# Antibody variants against the YcgL domain protein Tgr7_3126

The target is the YcgL domain-containing protein Tgr7_3126 from Gammaproteobacteria.

Target sequence: MQVYVYKSRRKPDTYIYLARKDDFEVIPAPLKQVFGTPEFTLEFELTPERTLAQEDPESVLASLRERGFHLQMPPQNERPL

Starting antibody Fv, numbered sequentially along each chain: VH: QVQLVQSGAEVKKPGASVKVSCKAFGYSLTESLMHWVRQAPGQGLEWVGWILPAVDITNYAQKFQGRVTMTRDTSISTAYMELSRLRSDDTAVYYCARPGMETLALDIWGQGTMVTVSS VL: DIQMTQSPSSVSASVGDRVTIACRASESIDDDLNWYQQRPGKAPQLLIYAADNLHSGVPSRFSGSGSGTDFTLTINSLQPEDFATYYCQQGYGFSLTFGGGTKLEIK

Backbone model:
Amino acid sequence: MQVYVYKSRRKPDTYIYLARKDDFEVIPAPLKQVFGTPEFTLEFELTPERTLAQEDPESVLASLRERGFHLQMPPQNERPL
Amino acid sequence: QVQLVQSGAEVKKPGASVKVSCKAFGYSLTESLMHWVRQAPGQGLEWVGWILPAVDITNYAQKFQGRVTMTRDTSISTAYMELSRLRSDDTAVYYCARPGMETLALDIWGQGTMVTVSS
Amino acid sequence: DIQMTQSPSSVSASVGDRVTIACRASESIDDDLNWYQQRPGKAPQLLIYAADNLHSGVPSRFSGSGSGTDFTLTINSLQPEDFATYYCQQGYGFSLTFGGGTKLEIK
């Protein structure tokens, strides 16, 4: 599946994946407001075997099929104390 | 008028669970994020997490991972926060709050729900 | 997480005084800093959003300033209804954090 990745200028290390380039209408309005203006970063072919992201590729594919988008938030930092 | 109305006070024993409800009036629950914030007696505000009701996406504070579940029922305009394996230091007032569309800050708050955890 | 350090933890002042409350973020949060007022037994109320914007209905004696890591709430000419607890909160990340609060008491 070809995926299109957009960075948030407002939220650090935050990305939205789309199944269709520039199809921002699939994103809920409250999420678009928090995310801000999307900045196109890259596109690539996502397969279940791809392992580059922090995310599980099958979960991302499921989200894209179900919703048309996937939200990647920054990984929660481990707090040892 | 936009308003958030929460369920009533709860008294629980350690190890139990509590589920607090937050009913939205004057707007569609799917138009906004819903945050949950707690405050122990005499203490400050502590963010618990948020839910995006439109698509049931959640984000929890690390402290609550594995113990908190946020859900919603859009058909009755109600958000929920469930906290499990309660301990005495979970005694607090629990607030739901939503961000304003323009401010993006928490501008509408529920009245709060007191949860007391005691043996 | 972005940590918010608020000072002082309490302050005693008289009606008519000018009070300044500080809030420091552990990393830059641009201007994504909000201020809340909480009266005893009540839910918090938004005062200032995005560092320096007064929320609708908030008296002009309240003002906010700062960006990056250092922020200030100023109350000019304190009124009796201003004796409350004040919290800063960062909205820069998806995981919100609050300052520890500043209790403003009547002297």

All structures and binding effects described here come from computation, not from measurement.

## Round 1: light-chain G93T

When light-chain G93T is introduced into the starting design, predicted binding improves. Glycine only grazes target K11, while threonine also brushes target P12. The added contact is faint, so stiffening of CDR-L3 may contribute. This variant becomes the template, the design on which further substitutions are made.

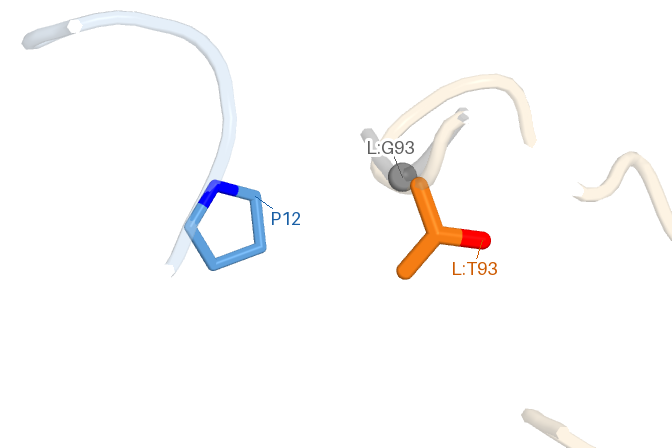
Light-chain G93T beside target P12, with the old residue gray, the new one orange and the target blue. Each close-up shows one of several predicted models, with close polar atoms joined by dashes; the description keeps to bonds found in a majority of the models.

## Round 2: heavy-chain V55D + light-chain E27D

Once heavy-chain V55D + light-chain E27D are in the sequence, affinity is expected to be lower. In CDR-H2, valine rests against target P28 and R67. Aspartate keeps R67, adding a backbone hydrogen bond, but trades P28 for target F69. Light-chain position 27 makes no steady contact either way, and light-chain D32 gains a salt bridge to target R10.

Losing nonpolar contact with the proline may outweigh these gains, though neither substitution is tested alone. Both are dropped.

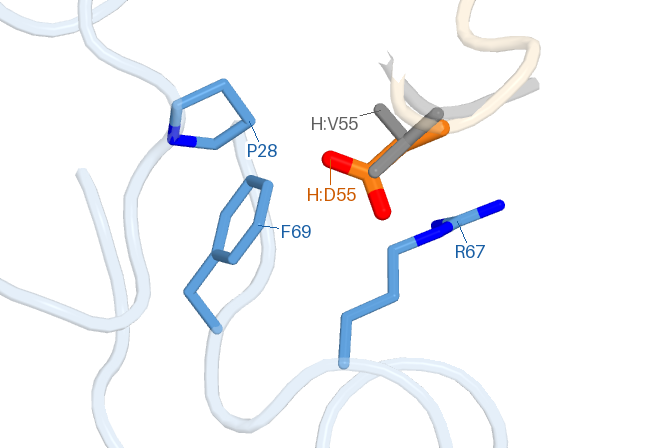
Heavy-chain V55D with target P28, R67 and F69.

## Round 3: heavy-chain D56G

Under the heavy-chain D56G variant, the modelled interaction is essentially unaffected. Aspartate only skims target R67, and glycine has no lasting contact, which suggests that this CDR-H2 side chain contributes little. The template keeps aspartate.

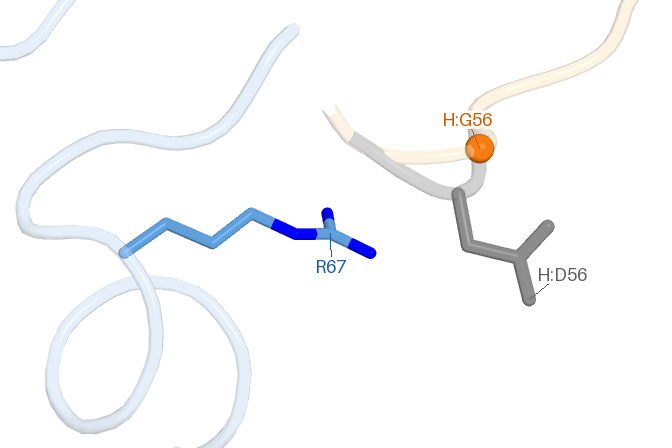
Heavy-chain D56G with target R67.

## Round 4: light-chain F94Y

With light-chain F94Y, the antibody is predicted to bind far less tightly. The CDR-L3 phenylalanine nestles among target K11, T14, V34 and M73. Tyrosine's extra hydroxyl may be badly placed there, but the variant cannot be reliably positioned on the target, so this is conjecture. Phenylalanine stays.

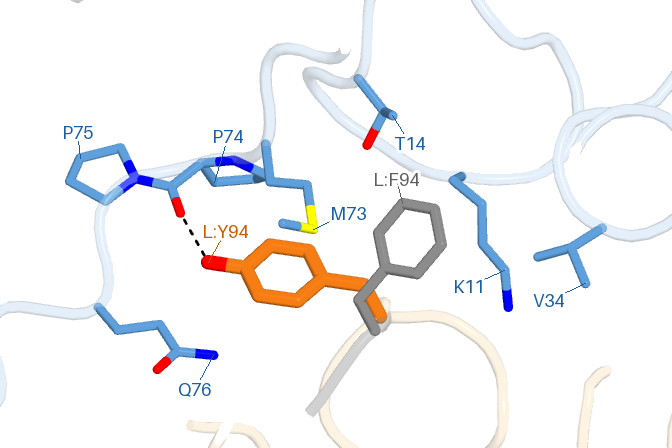
Light-chain F94Y with target residues including K11, T14, V34 and M73.

## Round 5: light-chain Y92T

When light-chain Y92T enters the template, computed binding declines. Tyrosine lies against target P12. Threonine retains that contact and makes a backbone hydrogen bond to target K11, but its small side chain probably covers proline less well than an aromatic ring does. Tyrosine is retained.

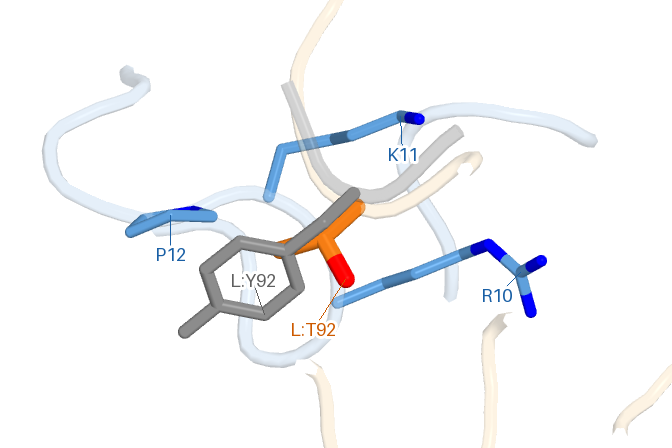
Light-chain Y92T with target R10, K11 and P12.

## Round 6: heavy-chain L104N

Once heavy-chain L104N is in place, predicted affinity is lower. The CDR-H3 leucine lightly brushes target R10 and Q33. Asparagine hydrogen-bonds to Q33 and meets target V34, while heavy-chain T103 gains a backbone hydrogen bond to Q33. These contacts do not explain the decline, and the substitution is set aside.

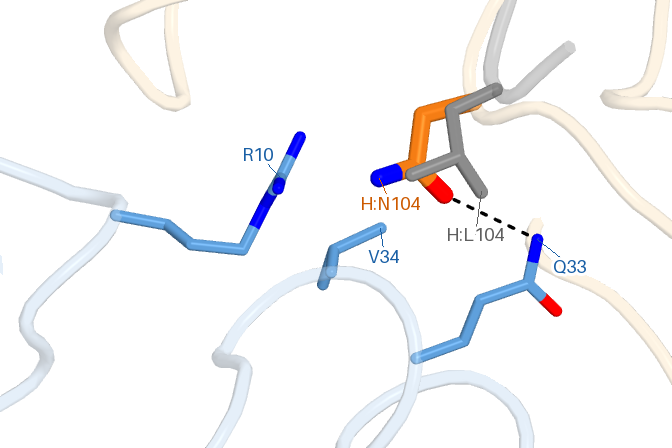
Heavy-chain L104N with target R10, Q33 and V34.

## Round 7: heavy-chain D56E

Under heavy-chain D56E, the computed interaction is much the same. Glutamate keeps the negative charge but loses aspartate's faint contact with target R67. As with glycine, the result suggests a tolerant position. The template is unchanged.

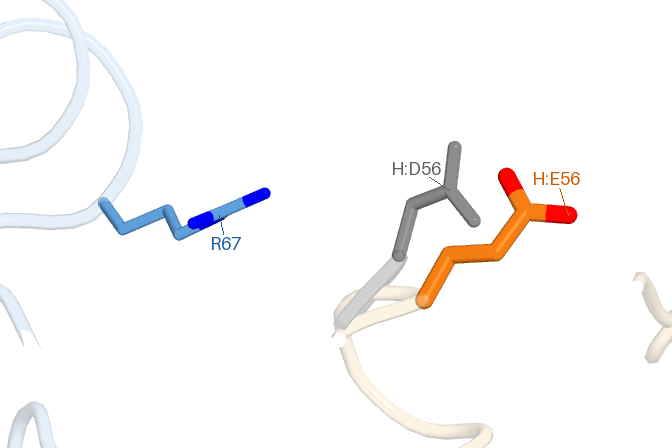
Heavy-chain D56E with target R67.

## Round 8: light-chain F94L + S95D

With light-chain F94L + S95D, the modelled antibody appears to bind much less tightly. Leucine keeps phenylalanine's contacts with target K11, V34 and M73 but loses target T14. Next door, aspartate turns serine's glancing contact with target Q76 into a hydrogen bond.

The smaller leucine plausibly underfills the space the ring occupied, although the new charge could also be costly. Neither substitution is kept.

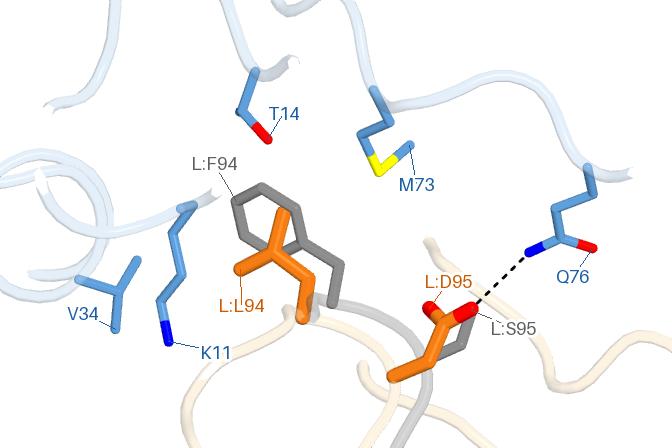
Light-chain F94L + S95D with target K11, T14, V34, M73 and Q76.

## Round 9: heavy-chain T58F + light-chain S95L

When heavy-chain T58F + light-chain S95L are introduced, predicted binding weakens. Phenylalanine, like threonine before it, scarcely reaches target M73. Leucine sits more fully against target Q76 than serine does, and heavy-chain N59 gains a hydrogen bond to that glutamine. The contacts offer no clear cause for the loss, and the pair is discarded.

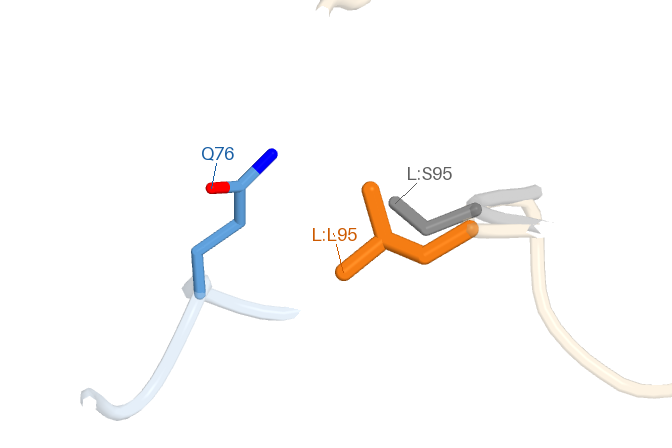
Light-chain S95L with target Q76.

## Round 10: heavy-chain L33F

Once heavy-chain L33F is in the sequence, affinity is expected to be higher. In CDR-H1, leucine only just reaches target P30 and V34. Phenylalanine settles against both and against target L31. These helical residues form a nonpolar patch, which the broader ring probably covers more completely. The substitution joins the template.

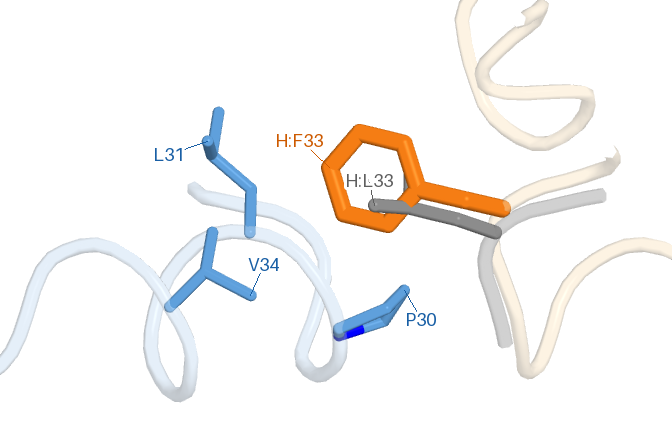
Heavy-chain L33F with target P30, L31 and V34.

## Round 11: light-chain T93M

Under the light-chain T93M variant, the predicted interaction is about as favourable as before. Methionine exchanges threonine's light touches on target K11 and P12 for firmer contact with P12. Given round 1, having a side chain here may matter more than which one it is. Threonine stays.

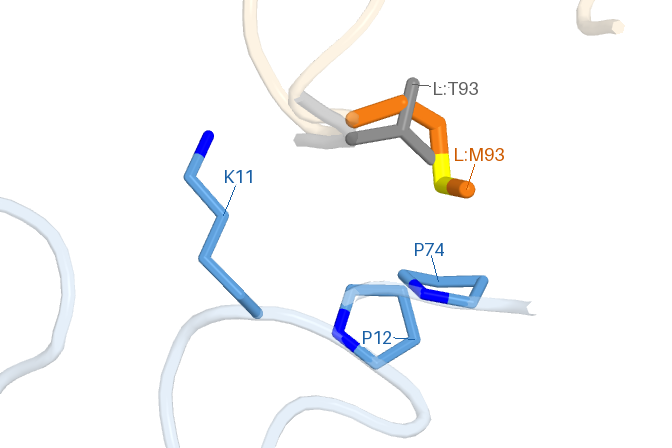
Light-chain T93M with target K11, P12 and P74.

## Round 12: heavy-chain E102K

With heavy-chain E102K, the antibody is predicted to bind about as tightly. Neither glutamate nor lysine holds a contact with the target, which probably explains why the charge reversal is tolerated. Heavy-chain Y60 gains a backbone hydrogen bond to target Q76 without evident benefit, and the template stands.

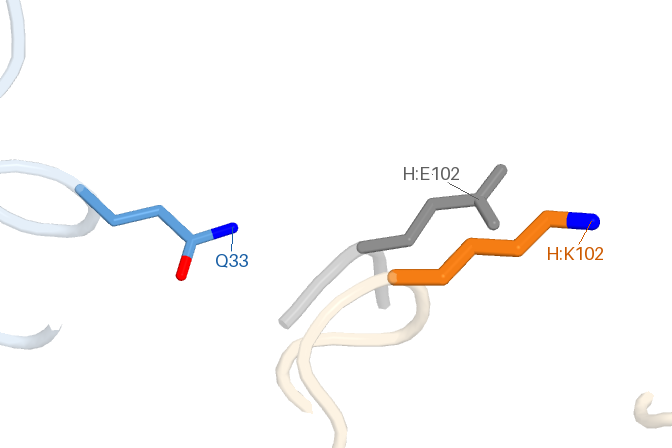
Heavy-chain E102K with target Q33.

## Round 13: light-chain D32S + G91M

When light-chain D32S + G91M are added to the template, computed binding holds steady. Serine gives up aspartate's salt bridge to target R10, while methionine preserves glycine's backbone hydrogen bond to target K11. Heavy-chain N59 and Y60 gain hydrogen bonds to target Q76. The salt bridge may be dispensable, or the other changes may offset its loss. The pair is not carried forward.

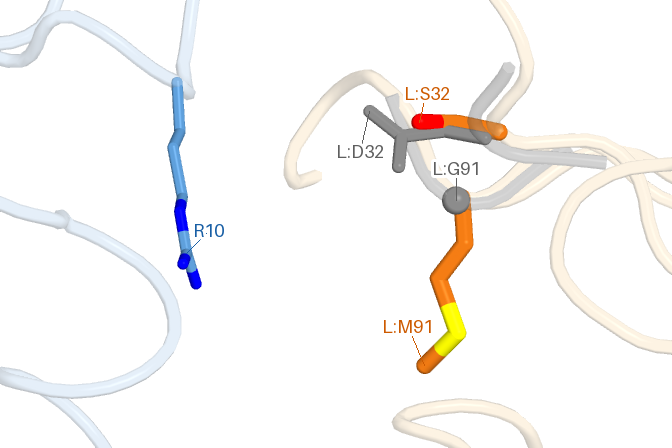
Light-chain D32S + G91M with target R10.

## Round 14: heavy-chain L52R

Once heavy-chain L52R is present, predicted affinity is far lower. The CDR-H2 leucine lies on target P30 and L31, the patch also covered by heavy-chain F33. The arginine variant yields no trustworthy arrangement of the complex, but a long, charged side chain is likely a poor match for this nonpolar surface. Leucine remains.

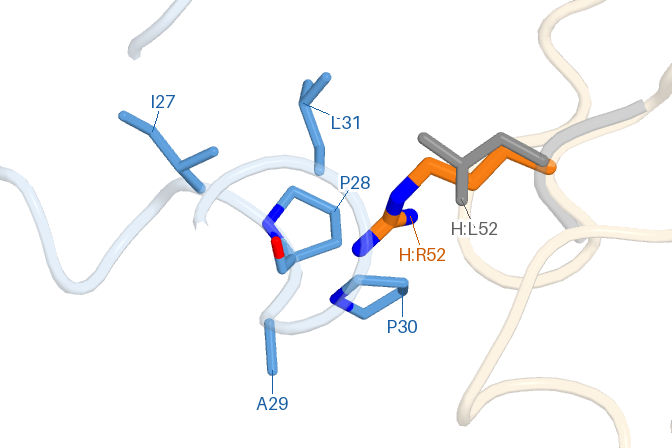
Heavy-chain L52R laid onto the template's pose, with target I27, P28, A29, P30 and L31.

## Round 15: heavy-chain M101Q

Under heavy-chain M101Q, the modelled interaction is largely unaffected. Methionine and glutamine both make a backbone hydrogen bond to target Q33, a contact that seems indifferent to the swap. Heavy-chain N59 gains a hydrogen bond to target Q76, with no clear effect. The template keeps methionine.

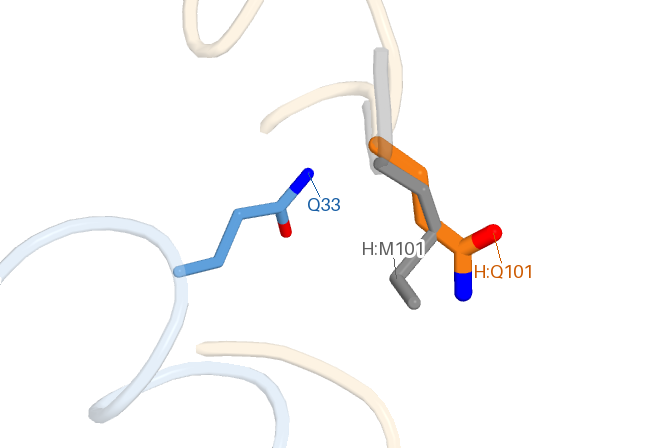
Heavy-chain M101Q with target Q33.

## Round 16: heavy-chain P99L + light-chain F94W

With heavy-chain P99L + light-chain F94W, the modelled antibody appears to bind more tightly. Tryptophan keeps phenylalanine's contacts with target K11, T14, V34 and M73, extends to target L71 and P74, and hydrogen-bonds to T14. Its indole offers both a wider surface and an NH donor.

In CDR-H3, leucine grazes target V34, where proline has no steady contact. Heavy-chain M101 now leans on target P30 and Q33, while heavy-chain L104 loses its packing against Q33. Tryptophan makes the more extensive contacts, but the gain cannot be assigned to either substitution alone. Both enter the template.

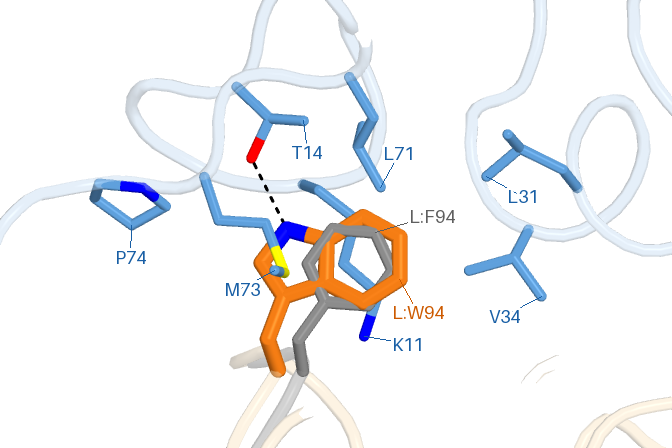
Light-chain F94W with target K11, T14, L31, V34, L71, M73 and P74.

## Round 17: light-chain W94E

When light-chain W94E is introduced, predicted binding declines. Glutamate still meets target K11, T14 and M73 and hydrogen-bonds to T14, but it loses target V34, L71 and P74. Heavy-chain I57 picks up contact with L71. The hydrogen bond apparently cannot make up for the missing ring surface, so tryptophan stays.

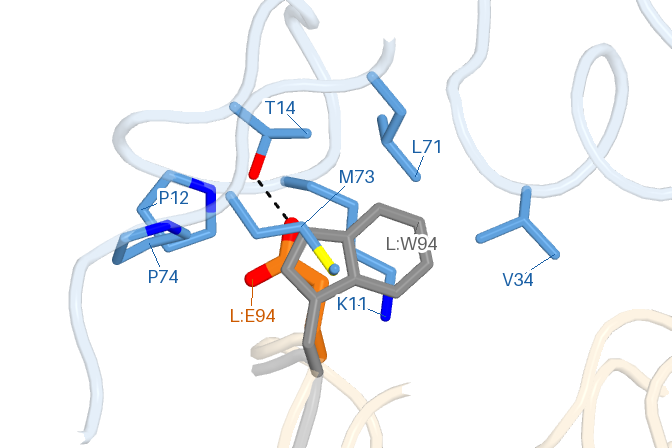
Light-chain W94E with target K11, P12, T14, V34, L71, M73 and P74.

## Round 18: heavy-chain M101Q

Once heavy-chain M101Q is in the updated template, expected affinity is about the same. This time methionine rests on target P30 and Q33 as well as making the backbone hydrogen bond to Q33, whereas glutamine merely brushes Q33. Those contacts therefore seem to add little. The template is left as it is.

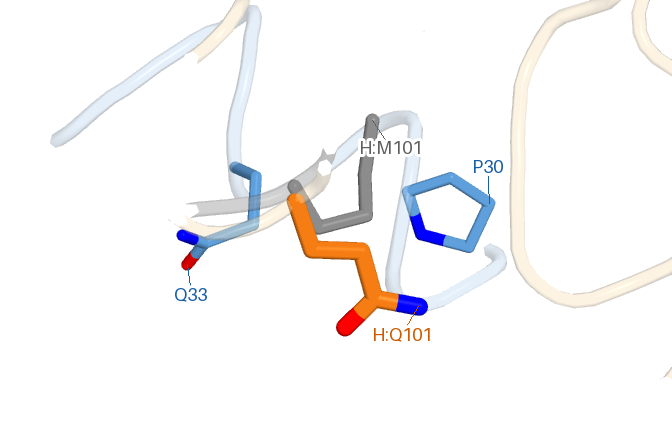
Heavy-chain M101Q with target P30 and Q33.

## The resulting design

The best design of the series carries heavy-chain L33F + P99L and light-chain G93T + F94W. It is predicted to bind far better than the start, and its interface is modelled with confidence.

Final sequence: VH: QVQLVQSGAEVKKPGASVKVSCKAFGYSLTESFMHWVRQAPGQGLEWVGWILPAVDITNYAQKFQGRVTMTRDTSISTAYMELSRLRSDDTAVYYCARLGMETLALDIWGQGTMVTVSS VL: DIQMTQSPSSVSASVGDRVTIACRASESIDDDLNWYQQRPGKAPQLLIYAADNLHSGVPSRFSGSGSGTDFTLTINSLQPEDFATYYCQQGYTWSLTFGGGTKLEIK

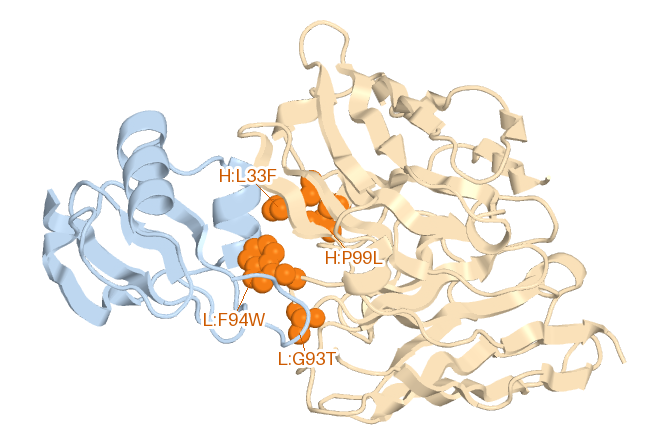
The final complex, with the target pale blue, the antibody pale orange and side chains that differ from the start as orange spheres.

## What this target wants from a binder

The predictions favour nonpolar coverage of target P30, L31 and V34, with phenylalanine at heavy-chain 33 and leucine at heavy-chain 52. Nearby, heavy-chain V55 covers target P28, R67 and F69. They also favour a large aromatic at light-chain 94, where the best design's tryptophan spans target K11, T14, V34, L71, M73 and P74. Along the target's K11 and P12 loop, they prefer tyrosine to threonine at light-chain 92, and threonine or methionine to glycine at light-chain 93. Heavy-chain 56, 101 and 102 tolerate the alternatives tried.

The predictions argue against arginine at heavy-chain 52, asparagine at heavy-chain 104, and tyrosine or glutamate at light-chain 94. Aspartate at heavy-chain 55 and leucine at light-chain 94 are also suspect, though seen only in pairs. Overall, predicted binding benefits more from well-fitted nonpolar and aromatic surface than from extra hydrogen bonds alone.